Pairing a minibinder with the edge of a leucine-rich repeat protein

An exposed β-strand poses a mixed chemical problem: its backbone offers hydrogen bonds that demand precise alignment, while its side chains present both oily and charged surfaces. The site considered here, on a leucine-rich repeat (LRR) protein from Streptomyces, has such a strand, bearing tryptophan, leucines and arginines and flanked by largely nonpolar loops.

The target sequence is: MPLADLPALWRLGLRNLAADRLSGIAAHPGVTHLTVTGRQPLVLDGLRAWKSLKELEVSEPAAFDDALDALREHSRISVLGLTAFPWARRPTRPAAVPTIRELSVQAPDHGGDLGVLRPLFPGVTHLRLDASARRVLDLTPLHSWPGLRVQVNGLTRGRLIGAEELGDRLNASPG

The starting design is a 65-residue minibinder: MRLSRYRYRLSRPDGVEAELEARLSERDAGAFERNVGRVLLYILDPDDPDADPPDDVTVTRERLD

Predicted complex (target, then binder):
Amino acid sequence: MPLADLPALWRLGLRNLAADRLSGIAAHPGVTHLTVTGRQPLVLDGLRAWKSLKELEVSEPAAFDDALDALREHSRISVLGLTAFPWARRPTRPAAVPTIRELSVQAPDHGGDLGVLRPLFPGVTHLRLDASARRVLDLTPLHSWPGLRVQVNGLTRGRLIGAEELGDRLNASPG
Amino acid sequence: MRLSRYRYRLSRPDGVEAELEARLSERDAGAFERNVGRVLLYILDPDDPDADPPDDVTVTRERLD
């Protein structure tokens, strides 16, 4: 039974895949929520074939510039999760993806800079940070991001530098 | 005919896992469960859409609403 014969399917999660590219699996026209985690970074080629996709989670995108291009070209994706976000990398070409509204990422190590996110995802209004592997997180780069709501999981407010300035825009849960 | 939301979890011995959610009648949810191993095989190898599903895939079904 081909995947396209299942029109009622709306969410698909795949874990521990050997595939290194998204085009290596069958796209589904009706799936709105896709989670793909694999054994290696994933090239996001063929993303446009997922015509109804609104939410995407991947563990680690391969070819960061190309992944950003793919996300920008697929204008319907508004919720993005990148659990292995490449905090040390910068795009080598113009790379903004303005259609992402909600972003979920693993928080950077102590020396990482949350300020890299706004140029990449200027339309984000809700940021979720998984800080469960961190001892402290510096939120001060987010002070200049107007209206941003922030959820931090895995650390209490006492471990969050700059938390007071975010006020009620910040929700922190110890995990 | 009333539609409900169902979640299917599949595990393969090689460690690949899948989670699928669909809106189905109760009758169709049973039919989907019988076919979901074939669906997973097609997802993972779309160039062989007629392959038989392996016997060692485990499947669970849960109604969400």

In the starting model, the binder's second strand makes backbone hydrogen bonds along the target from Ala8 to Asn16. Its first helix lies against target Met1, Pro2, Leu3, Leu6, Leu12 and Ala26. All structures and binding effects described here are computed, not measured. Each trial makes one replacement in the best design so far, called the reference, and is judged against it.

1. E19Q is predicted to match the reference. Binder Glu19, on the second strand, makes a backbone hydrogen bond with target Gly13, and glutamine keeps it. Because this bond involves no side-chain atoms, the negative charge appears dispensable. The starting design remains the reference.

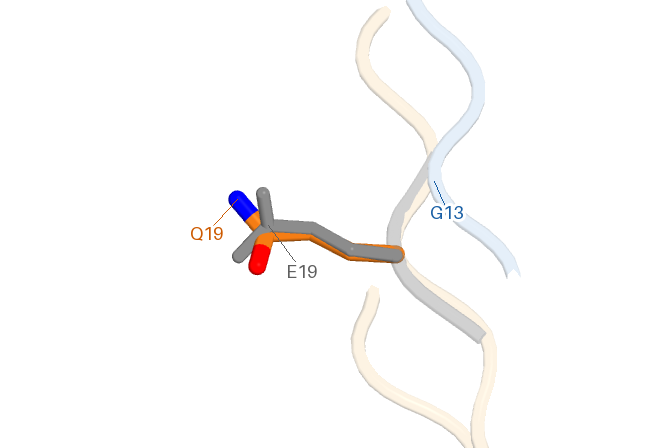
E19Q beside target Gly13, with the old side chain in gray, the new one in orange and the target in blue. Only one of the repeated predictions is pictured each time, with dashes for its possible hydrogen bonds; the description keeps to bonds found in a majority of the models.

2. With A22Y, predicted binding deteriorates. Binder Ala22, on the same strand, rests against target Ala8, and tyrosine extends this contact to Pro7 and Leu9. However, binder Arg23 loses its backbone bond to target Ala8, and binder Tyr42 leaves target Pro2. In this design, accommodating the ring may cost more than its added contact returns, and alanine stays.

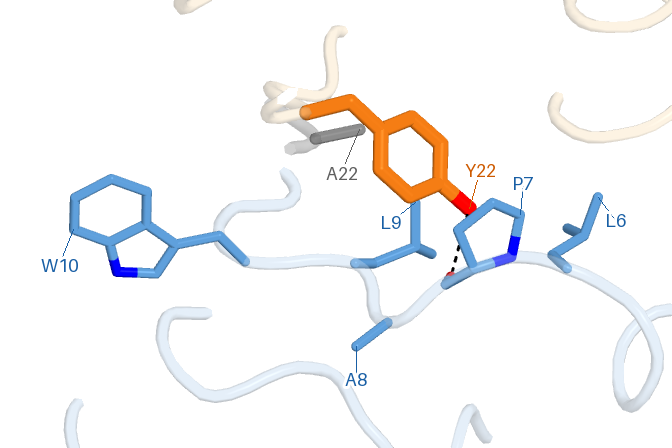
A22Y with target residues Leu6 through Trp10.

3. V16D is predicted to hinder binding severely. Binder Val16, early in the pairing strand, lies against target Leu17. Aspartate gives up that contact for a salt bridge with target Arg39, and packing shifts elsewhere. A plausible reading is that the ion pair cannot repay the loss of hydrophobic contact and the cost of placing a charge near leucine. Valine is retained.

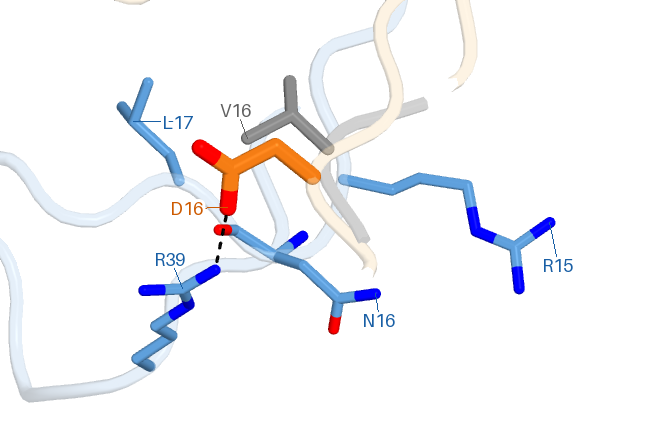
V16D with target Arg15, Asn16, Leu17 and Arg39.

4. For E19S, computed binding is flat. Serine preserves the backbone bond to target Gly13. Binder Ala22 and Arg23 lose their contacts with target Ala8, and binder Asn35 parts from target Met1, which suggests that these peripheral contacts can loosen at little cost. The reference is unchanged.

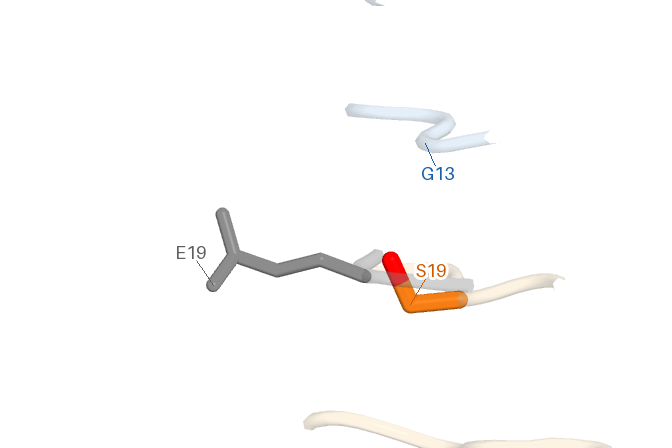
E19S next to target Gly13.

5. R38S ranks level with the reference in the prediction. Binder Arg38, on the helix, leans on target Met1, which the short serine only grazes. Contact with a chain terminus, often a mobile region, probably contributes little. The replacement is not carried forward.

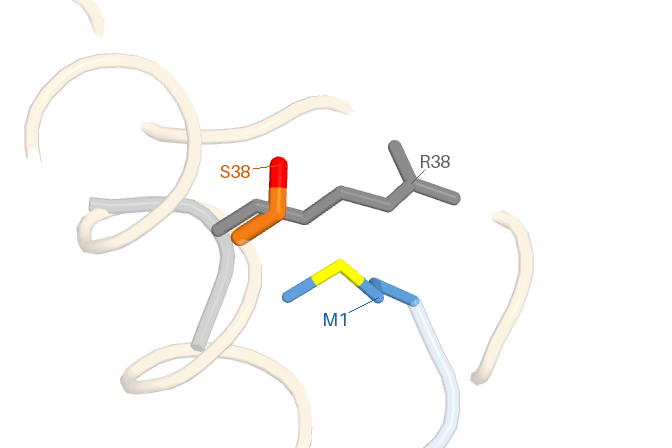
R38S near target Met1.

6. Modelled binding weakens with E19G, so glutamate stays. The backbone bond to target Gly13 survives, but neighbouring contacts do not: binder Val16 leaves target Leu17, binder Leu20 leaves target Leu12, and binder Glu21 loses its backbone bond to target Trp10. Since glutamine and serine are tolerated, the likely cause is the flexibility of glycine, which poorly supports an extended strand.

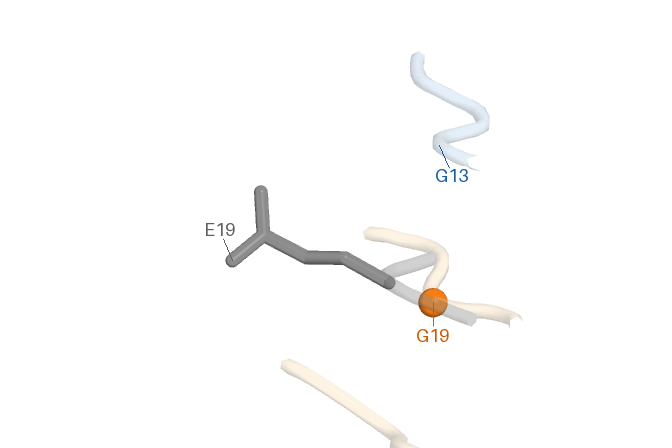
E19G opposite target Gly13.

7. I43P is expected to harm binding greatly and is discarded. Binder Ile43, in the helix, nestles against target Leu3 and Leu12 and shares a backbone hydrogen bond with target Ala26. The proline variant cannot be placed reliably on the target, so its contacts are unknown. Proline lacks an amide hydrogen and may distort the helix while also removing the isoleucine's packing.

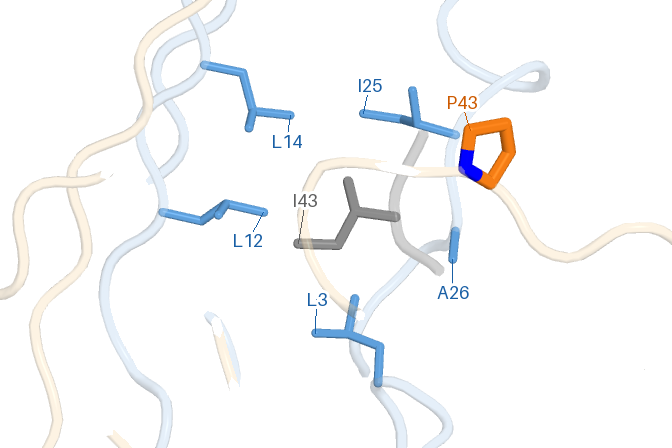
I43P laid onto the earlier design's pose, with target Leu3, Leu12, Leu14, Ile25 and Ala26.

8. For L44P, predicted binding is down. Binder Leu44 only brushes target Leu17 and Gly24, and proline keeps a faint contact with the latter. The larger changes occur nearby: binder Tyr42 loses target Leu3 and Ala26, although binder Val39 now reaches Leu3. This points to a disturbed helix more than to a lost leucine contact. Leucine is kept.

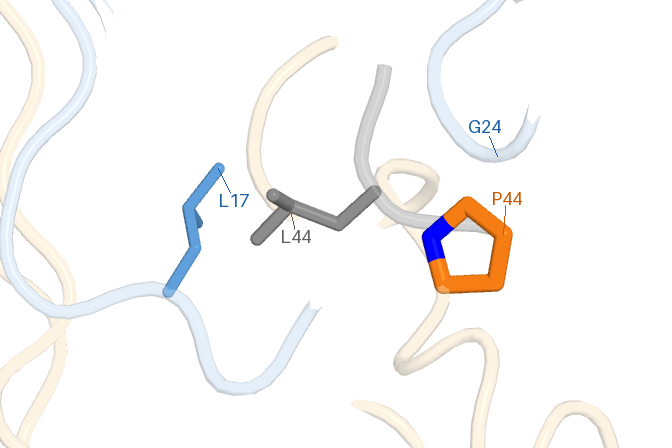
L44P with target Leu17 and Gly24.

9. R38M is computed to perform about as well as the reference, which stands. Methionine makes no lasting contact with the target, whereas arginine touches target Met1. Together with the serine result, this suggests that neither the charge nor the packing of binder position 38 matters much.

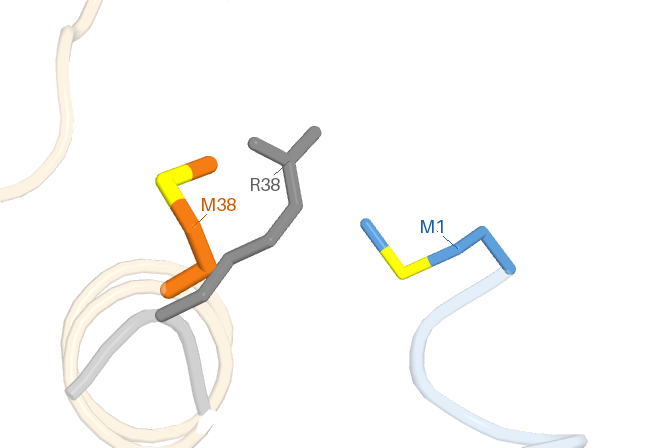
R38M near target Met1.

10. With E21D, predicted binding improves, and this variant becomes the reference. Like glutamate, aspartate at this strand position forms backbone bonds with target Trp10 and Arg11, lies against both, and makes a salt bridge to Arg11. The only new feature, binder Arg7 approaching target Arg11, should be repulsive. The shorter side chain may hold the ion pair with less loss of freedom, but the contacts do not explain the gain.

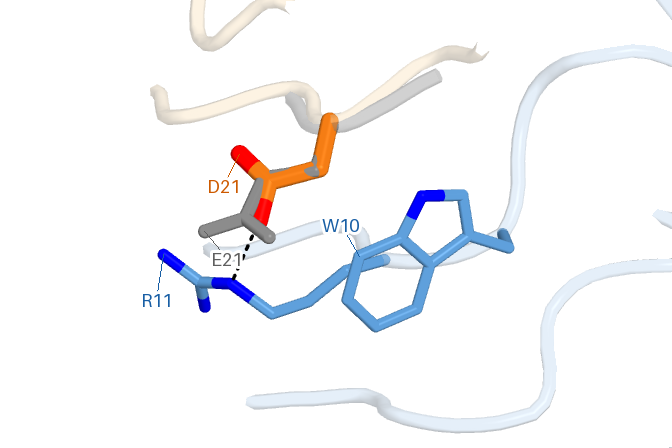
E21D against target Trp10 and Arg11.

11. A22Y, now alongside Asp21, hinders binding in the model. Binder Ala22 barely reaches the target in this reference, whereas tyrosine settles against target Ala8 and Leu9. Meanwhile binder Asp21 loses its backbone bond to target Trp10, and binder Leu44 loses contact with target Leu14. The ring again seems to unsettle the adjacent pairing, and it is not adopted.

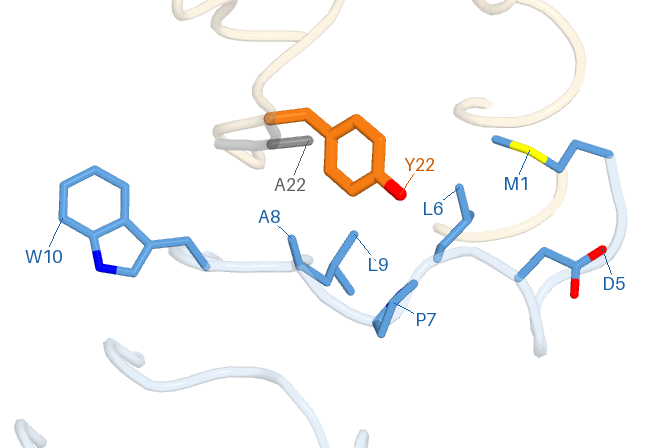
A22Y with target Met1 and the stretch from Asp5 to Trp10.

12. Y42F is predicted to underperform the reference. Both rings lie against target Leu3 and Ala26 from the binder's helix, so the contacts leave the difference unexplained. The hydroxyl may suit a partly solvated edge of the interface, although no hydrogen bond to the target is seen. Tyrosine stays.

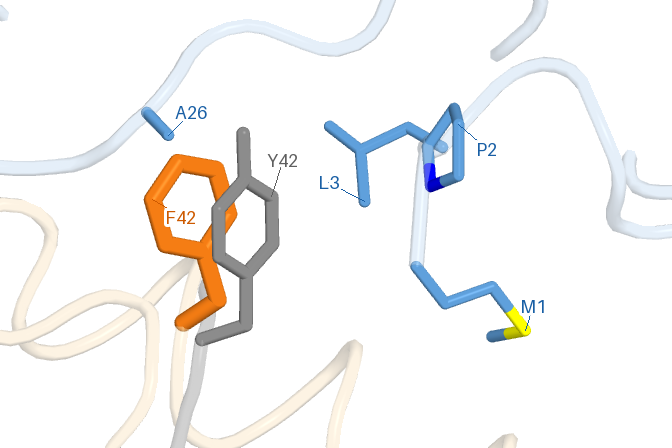
Y42F with target Met1, Pro2, Leu3 and Ala26.

13. With E19L, modelled binding persists essentially unchanged. In this reference, binder Glu19 forms a salt bridge with target Arg11. Leucine instead rests along that arginine and keeps the backbone bond to target Gly13, while helix contacts rearrange. Either the salt bridge is worth little or nonpolar contact makes up for it. Glutamate is retained.

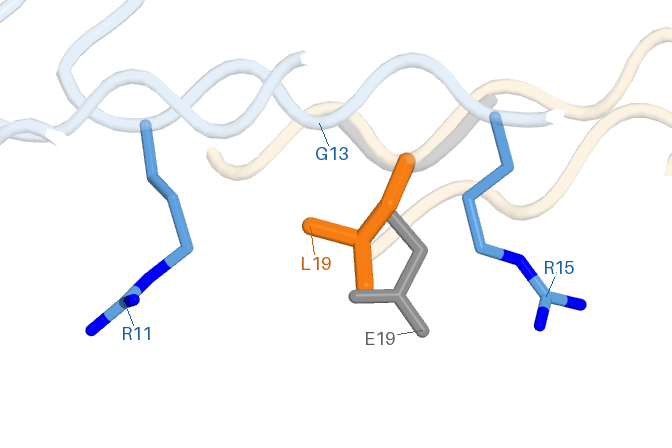
E19L with target Arg11, Gly13 and Arg15.

14. D21L is expected to hinder binding and is set aside. Leucine maintains the backbone bonds and packing with target Trp10 and Arg11 but cannot form the salt bridge, and binder Ile43 slips off target Leu12. An aliphatic side chain apparently offers too little in exchange for the lost ion pair.

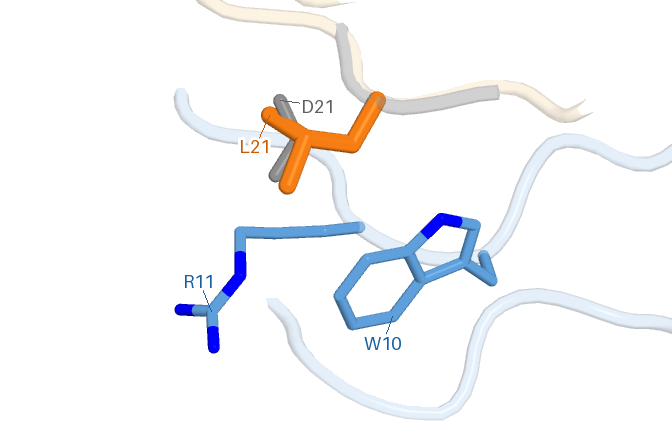
D21L against target Trp10 and Arg11.

15. For D21I, computed binding is sharply down, and aspartate stays. As with leucine, the backbone bonds and local packing remain, while the salt bridge and the contact of binder Ile43 with target Leu12 disappear. New helix contacts with target Leu14 and Leu17 do not compensate. Branching close to the backbone may fit poorly here, though the contacts do not show why the penalty is larger.

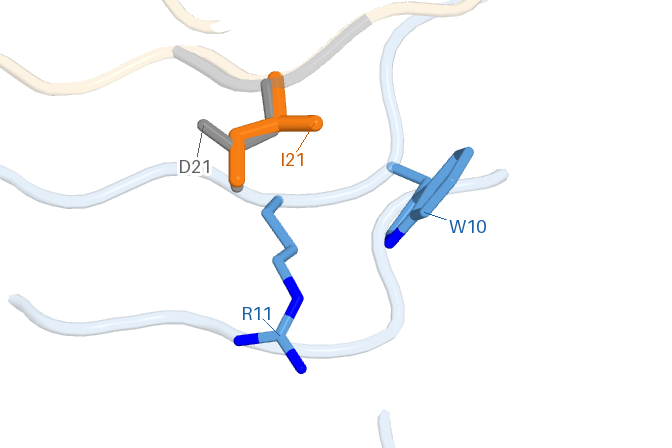
D21I beside target Trp10 and Arg11.

16. D21Y outperforms the reference in the prediction and takes its place. Tyrosine also gives up the salt bridge while keeping the backbone bonds and packing with target Trp10 and Arg11. Binder Arg7 no longer sits close to target Arg11, but that is equally true with leucine and isoleucine. The likelier advantage is the aromatic ring, which can interact with both an indole and a guanidinium group. Binder Ile43 also stays on target Leu12.

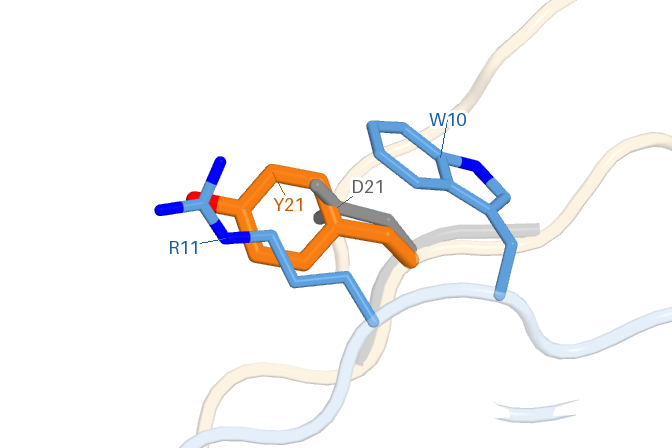
D21Y with target Trp10 and Arg11.

17. With A22Y next to Tyr21, predicted binding holds steady. Binder Ala22 touches target Leu9, and tyrosine adds target Ala8. Binder Arg5 gains target Trp10 and binder Ile43 gains target His28, while binder Tyr42 loses target Leu3. No backbone bond is lost this time, which may be why the ring is tolerated. With no clear gain, alanine remains.

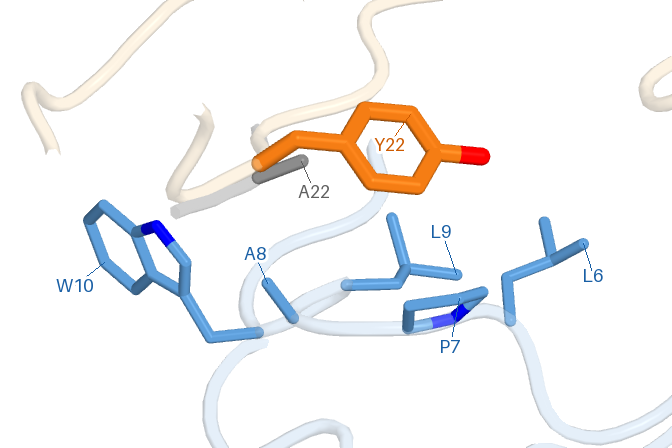
A22Y alongside target residues Leu6 through Trp10.

18. R23T is predicted to be neutral for binding. Threonine keeps this strand position's backbone bond to target Ala8 and adds a hydrogen bond to target Trp10, while binder Ala22 and Leu24 gain contact with Ala8. The additions bring no evident benefit, perhaps because an exposed hydrogen bond merely replaces one to water. The reference keeps arginine.

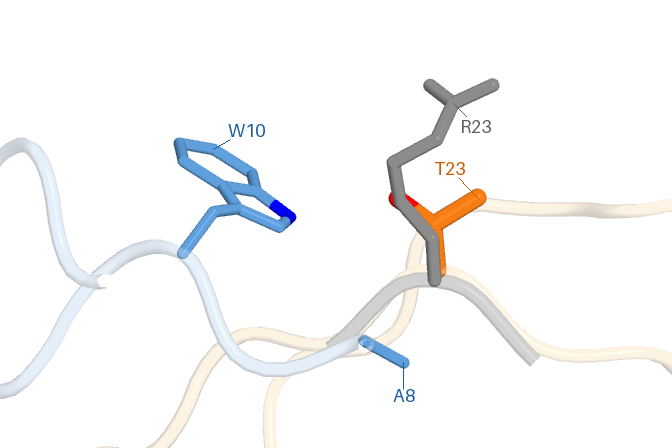
R23T with target Ala8 and Trp10.

The best design overall is that of trial 16: MRLSRYRYRLSRPDGVEAELYARLSERDAGAFERNVGRVLLYILDPDDPDADPPDDVTVTRERLD

It differs from the start only by E21Y, reached by way of aspartate. Its predicted binding is far better than that of the starting design, and its interface is modelled with confidence.

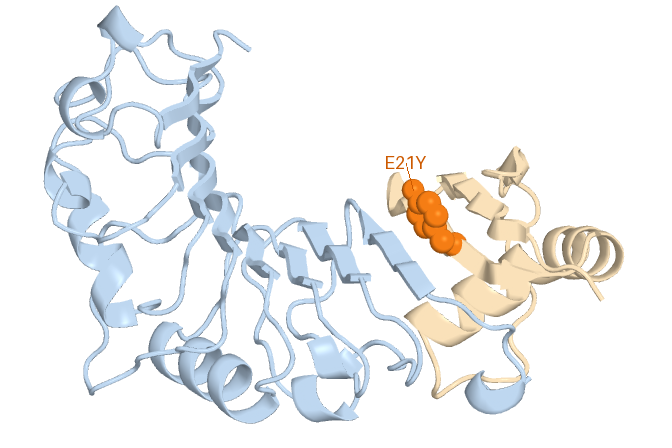
The final complex, with the target in pale blue, the binder in pale orange and the side chain changed by E21Y as orange spheres.

For this target, the predictions favor a binder strand that pairs along the backbone from target Ala8 to Asn16 and covers the neighbouring leucines, with binder Val16 on target Leu17 and binder Leu20 on target Leu9 and Leu12. Binder Glu17 adds a salt bridge to target Arg15, although positions 17 and 20 are untested. At binder position 21, facing target Trp10 and Arg11, tyrosine is the most favored residue tried, followed by aspartate. On the helix, the models favor keeping Tyr42 against target Leu3 and Ala26, and Ile43 against target Leu12.

Binder position 19 accepts glutamine, serine or leucine, position 23 accepts threonine, and position 38 accepts serine or methionine. Alanine suffices at binder position 22, where tyrosine is at best neutral. The predictions disfavor aspartate at binder position 16, glycine at 19, leucine and especially isoleucine at 21, phenylalanine in place of tyrosine at 42, and proline at helix positions 43 and 44.